# Tuning a minibinder against a Bacillus aquiflavi EndoU domain

The target is an EndoU domain-containing protein from Bacillus aquiflavi. Its site consists mainly of strands and loops, which a 65-residue minibinder meets with two helices and the loop between them.

Target sequence: MEEKILWGQRKDPNKNKIIGGHSPNINNSHPNYATETISVNPDGTKSIKYTTQFSDGNLAKIKTSTVFPDGWSDTKILDSIAGIGNFTPISIRGRDGATWHRGIVDGVEIDVIKKGDHVISGYPTGKTNGPAPVGFTK

Starting binder: MSERQKEELLASQRMMVRLLRDHPGYDEEDDYGEEYSPALEEAYREFQSSFDEMKKEYEKEEEEQ

Folding the sequences together gives this model.
Amino acid sequence: MEEKILWGQRKDPNKNKIIGGHSPNINNSHPNYATETISVNPDGTKSIKYTTQFSDGNLAKIKTSTVFPDGWSDTKILDSIAGIGNFTPISIRGRDGATWHRGIVDGVEIDVIKKGDHVISGYPTGKTNGPAPVGFTK
Amino acid sequence: MSERQKEELLASQRMMVRLLRDHPGYDEEDDYGEEYSPALEEAYREFQSSFDEMKKEYEKEEEEQ
């Protein structure tokens, strides 16, 4: 879970799609990531496109991701997501029962998606009062 | 692999990100981890092949030092 949120996770080992990857350390100084910054948001988050090399040598297909602001540590990111995941959910996705939670930490709007007690996604929206994630309603 | 060779591989990956983004088949609306169009898939595979060739050549250069 932490790996998916911070660094991305290969969704299917037979494919090269990557999901997640929201650490500000996903940047061109990292020895295994290549990125292009698309925009810098007013809250300090960034929209990027990135690839990385999987352990089998294949390159990830390009992923668009919003990353947390520079200077946010792994601990701050994960603790913020865990804390927001304890809030009352905004809504429930009908097809699988996942819950959507949202909060603001240091000016950054964060979405957290859970199934039961398990966080399955956590990311900055890069927006103020942004739209509901796909499959959820406000 | 030398630090120079690692930097050159990363530079190639950065070029991949930029060139695939600029590819005519790239669709910003569908890029939240969606499947590539067939034309974009072909371009991606061509980059993967070139990247693999670069790695093989750099491994040979290091062995021949």

All structures and binding effects here are computed predictions, not laboratory measurements. Each mutant is compared with the template, the best design so far, and replaces it only if predicted to bind better. Residues belong to the binder unless marked as the target's.

## E41Q

Problem: Is E41Q expected to bind better or worse than the template?

Solution: Much worse, by prediction. E41, in the second helix, forms a salt bridge with target K61. Glutamine has a similar shape but no charge, and the mutant cannot be placed reliably, suggesting that the charge matters.

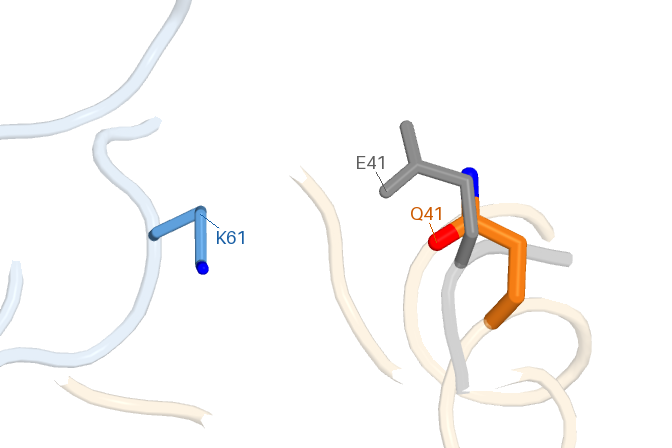
E41Q beside target K61, with the old side chain gray, the new one orange and the target blue. These views use one predicted model apiece and draw its polar contacts as dashes; some don't hold up in repeat predictions, and the text doesn't count them.

## H23L, E29D and L40F

Problem: Is this mutant predicted to bind more strongly?

Solution: Yes, it appears to, and it becomes the template. None of the old residues has a steady contact. Now F40 in the second helix rests against target K61 and I62, while in the loop D29 grazes target Y123 and L23 stays free. The aromatic ring may add useful packing, but its share is not isolated.

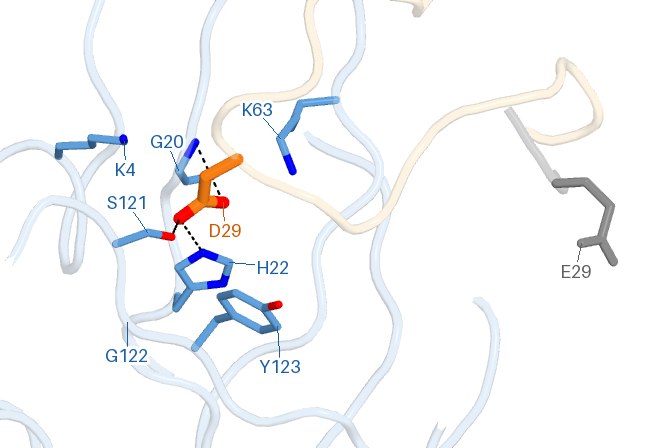
E29D near target H22, K63, S121 and Y123.

## S12H and D27E

Problem: Are these substitutions worth making?

Solution: Probably, since a gain in binding is predicted, and both are kept. Position 12 in the first helix makes no lasting contact either way. In the loop, the longer E27 reaches target T64, which aspartate does not.

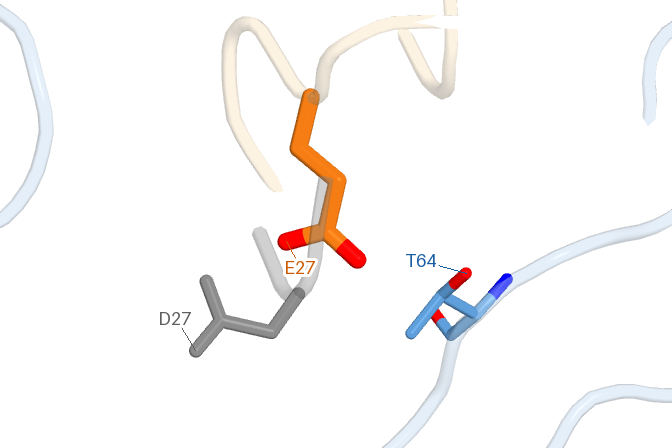
D27E beside target T64.

## L10N, D30I and Q48V

Problem: Do these strengthen the binder's hold?

Solution: No, modelled binding gets much weaker. N10 trades packing on target P31 for a hydrogen bond to target Y33's backbone. I30 packs but gives up aspartate's bonds to target H22, S121 and K63, and V48 loses the hydrogen bond to target L59's backbone. Those missing polar links plausibly outweigh the additions.

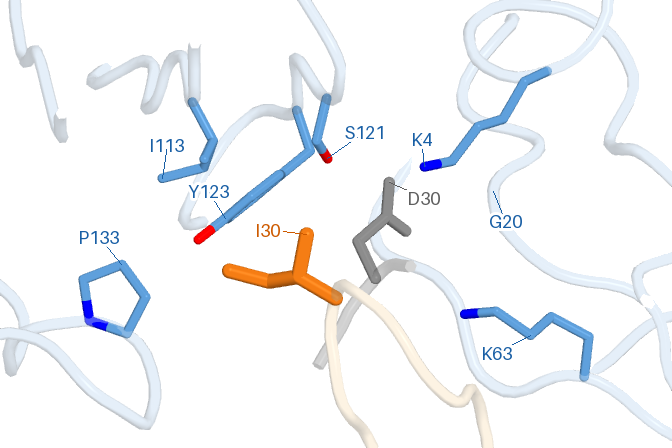
D30I among target K63, I113, S121 and Y123.

## L10E, E41I and Y44F

Problem: Should this mutant bind better or worse?

Solution: Predicted binding drops sharply, and no dependable pose emerges. L10E puts charge where leucine meets target P31, and Y44F removes a hydroxyl near target N16 and L59. E41I again forfeits the bridge to target K61, which alone might explain the result.

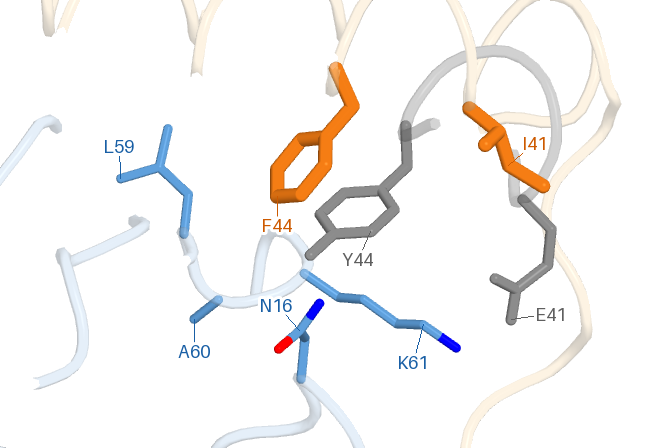
Y44F and E41I near target N16, L59 and K61.

## D30V, E35H and Q48R

Problem: Is stronger binding predicted here?

Solution: No, it appears far weaker, with an uncertain pose. The loop loses the acids that pair with target K63 and K17, while arginine replaces the glutamine beside target N58 and L59. Lost charge pairing is a plausible cause.

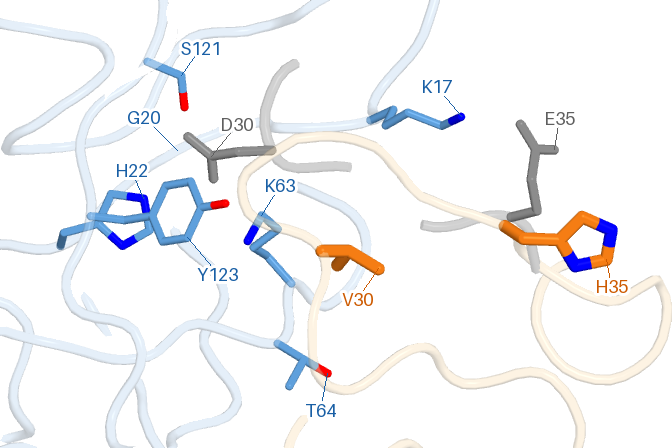
D30V and E35H near target K17, H22, K63 and S121.

## Q13L, V17K and E27Y

Problem: Is this combination worthwhile?

Solution: Probably not; binding is predicted to fall steeply, and the placement is unreliable. In the template, Q13 lies against target T51 and L59, and E27 against target T64. V17 nestles among target A34, K49, T51 and I62, where a long, charged lysine probably fits poorly.

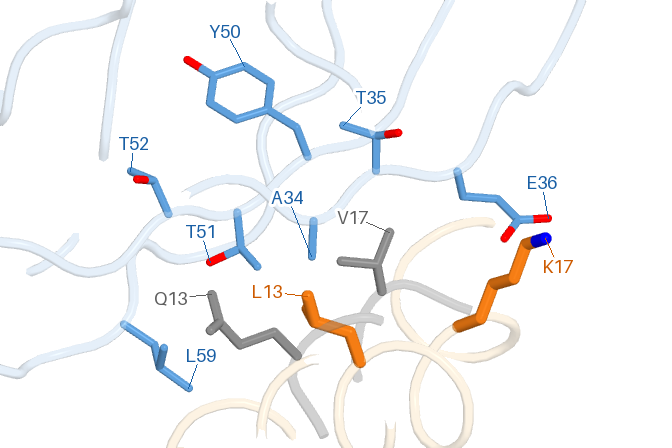
V17K and Q13L near target A34, T51 and L59.

## E27D, Y32Q and E41I

Problem: Does this trio tighten the grip?

Solution: No, computed binding gets much weaker, without a trustworthy pose. E27D shortens the side chain touching target T64, Y32Q removes a ring that packs against and hydrogen-bonds to target R95, and E41 loses its charge. Any of these could contribute.

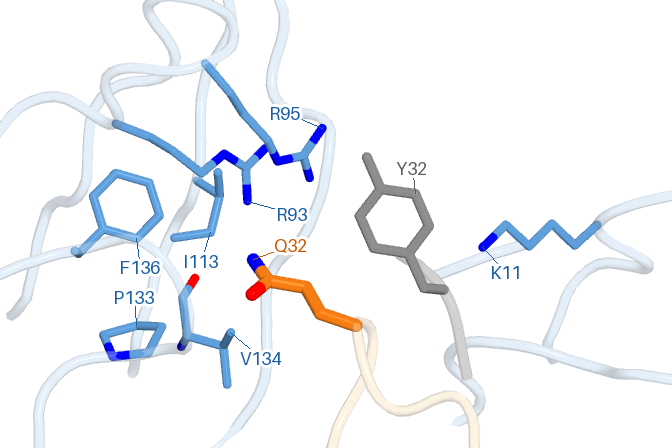
Y32Q near target R93, R95 and V134.

## E7R, G25T and Q48N

Problem: Will this mutant bind better or worse?

Solution: Predicted binding improves, making it the template. Position 7 remains out of contact, and T25 brushes target K49, unlike glycine. N48 keeps glutamine's hydrogen bond to target L59's backbone and adds one to target N58, so the shorter amide may suit this loop.

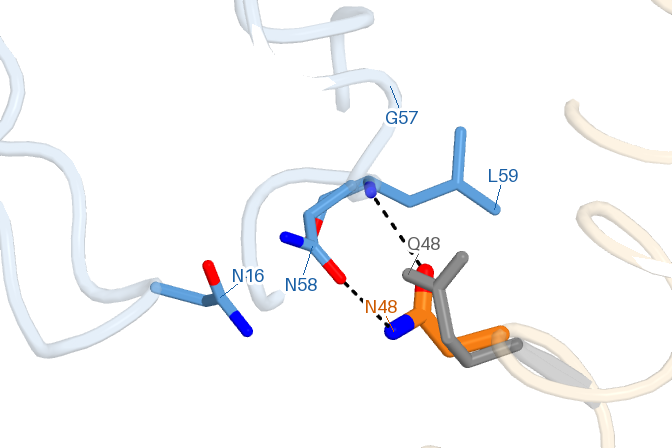
Q48N beside target N58 and L59.

## R21E, E28D and N48D

Problem: Is this mutant predicted to hold more strongly?

Solution: No, it appears to bind more weakly. R21's salt bridge with target E36 gives way to two neighboring negative charges, and D48 loses asparagine's hydrogen bonds. D28 leaves target T64 and pairs with target K17, apparently too little to compensate.

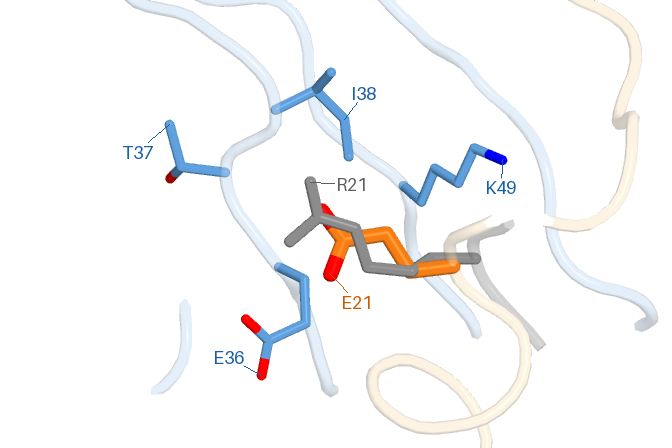
R21E near target E36, I38 and K49.

## L20F and Y44R

Problem: Is this pair worth trying?

Solution: Probably not; a large fall in binding is predicted, with no reliable pose. Phenylalanine may crowd the spot where L20 meets target I62. Arginine replaces a ring lying on target N16, L59 and K61, and that lysine may repel it.

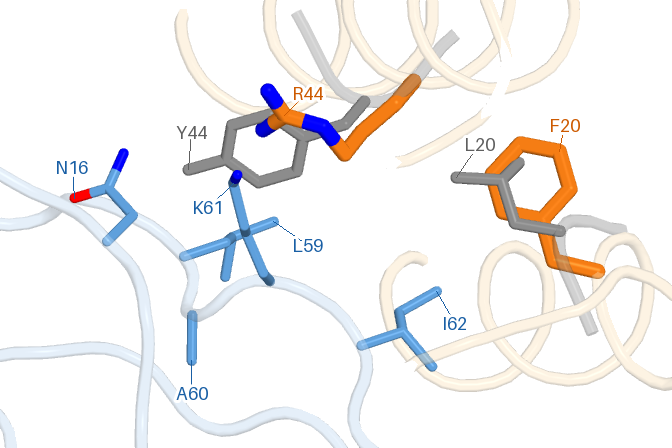
Y44R and L20F near target N16, L59, K61 and I62.

## Y26P

Problem: Does Y26P strengthen the hold?

Solution: Yes, it strengthens modelled binding and is carried forward. Y26 has no steady contact in the template, whereas P26 forms a backbone-to-backbone hydrogen bond with target T64. The backbones of R21 and L23 also bond to target K49, although D30 lets go of target H22 and S121. Proline restricts backbone motion and may settle the loop against the target's strands.

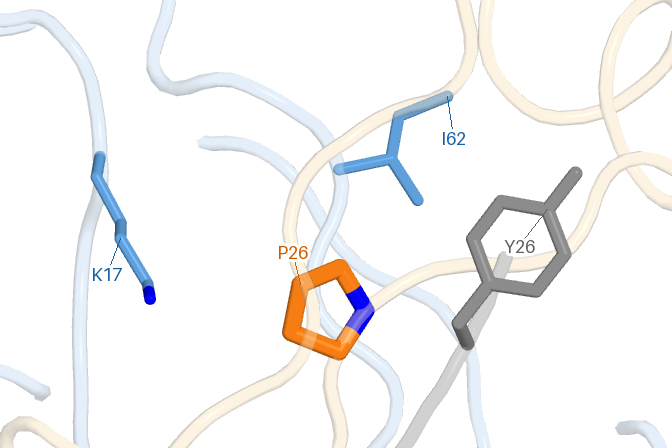
Y26P near target K17 and I62.

## V17I, L20N and L23Q

Problem: How is this mutant expected to compare with the template?

Solution: It fares worse, with a drop in predicted binding. I17 keeps most of valine's neighbors, and Q23 retains the backbone bond to target K49. Polar N20, however, scarcely reaches target I62, and Q13 loses its bonds to target N32 and Q53. Poorer nonpolar packing may be responsible.

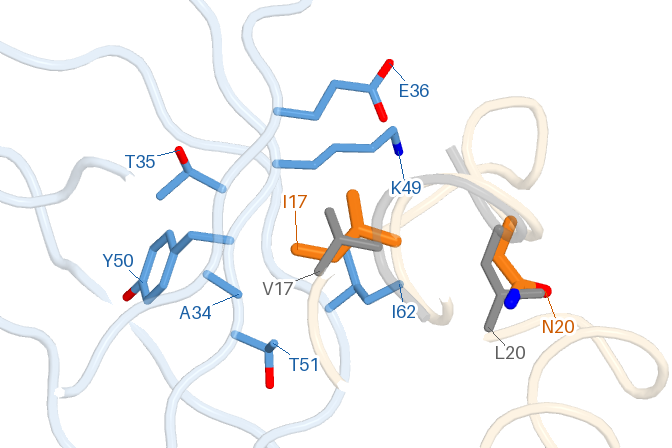
V17I and L20N near target A34, T51 and I62.

## E27S and D29E

Problem: Is this pair predicted to bind more strongly?

Solution: No, it appears comparable, so the template stays. S27 still touches target T64 but loses a backbone bond to target K63. D29 by now bonds to target H22, S121 and K63, and E29 keeps all but the S121 bond. Either acid seems to serve.

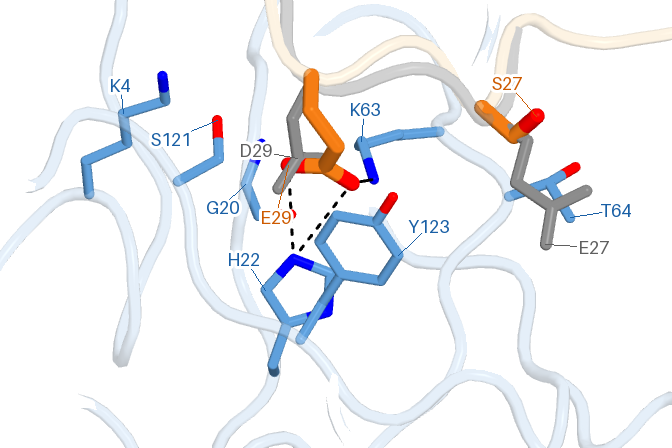
D29E and E27S near target H22, K63, T64 and S121.

## R21K and T25I

Problem: Are these two worth adopting?

Solution: Not for binding; no real change is expected, and neither is kept. K21 preserves the salt bridge with target E36 but loses contact with target T37 and I38. I25 swaps side-chain hydrogen bonds to target K49 and T64 for packing, retaining the backbone bond to the latter.

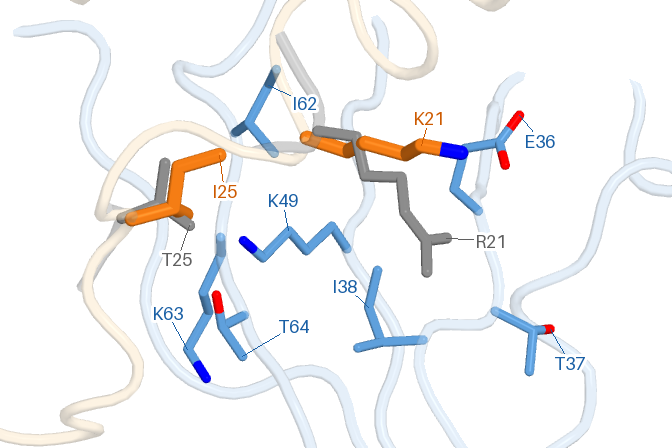
T25I and R21K near target E36, K49, I62 and T64.

## Y44F, F51H and D52I

Problem: Do these second-helix substitutions strengthen binding?

Solution: No, predicted binding stays roughly where it is, as does the template. F44 loses hydrogen bonds but still covers target N16, L59 and K61, suggesting that the ring matters more than the hydroxyl. H51 exchanges packing on target Q53 for a hydrogen bond, and I52 makes only a glancing new contact with target G57 and N58.

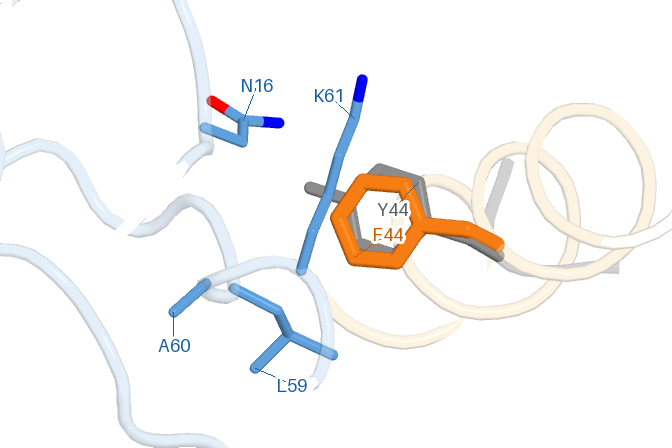
Y44F among target N16, L59, A60 and K61.

## F40Y, Y44F and N48R

Problem: Is this mutant expected to bind better or worse?

Solution: Neither; the prediction is about the same, and the template is retained. Y40 adds a hydrogen bond to target I62's backbone, F44 keeps its packing, and R48 loses asparagine's bonds. These effects may offset one another.

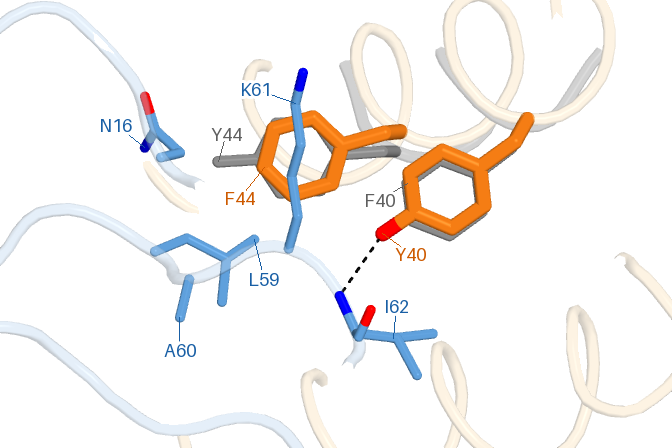
Y44F and F40Y near target N16, L59, K61 and I62.

## The resulting design

The best design is the Y26P mutant, which also carries E7R, S12H, H23L, G25T, D27E, E29D, L40F and Q48N. It is predicted to bind far better than the starting binder, with a confidently modelled interface.

Final binder: MSERQKRELLAHQRMMVRLLRDLPTPEEDDDYGEEYSPAFEEAYREFNSSFDEMKKEYEKEEEEQ

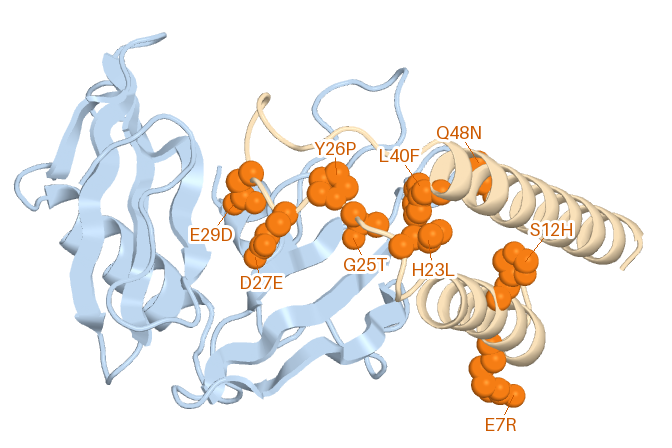
The final complex, target pale blue and binder pale orange, with side chains that differ from the start as orange spheres.

## What this target wants

The predictions favor compact nonpolar residues at 17 and 20 against target I62 and its neighbors, and aromatic rings at 40 and 44 around target K61. They favor matched charges: glutamate at 41 for target K61, arginine or lysine at 21 for target E36, and loop acids at 29 and 30 for target K63, R93 and R95. Proline at 26 appears to help the loop's backbone engage target T64, and asparagine at 48 suits target N58 and L59, though it may not be essential.

The clearest thing to avoid is neutralizing position 41. Nonpolar residues at 30, lysine at 17, an acid at 21, asparagine or phenylalanine at 20 and arginine at 44 also accompany weaker predicted binding, but only alongside other substitutions, so those warnings are less certain.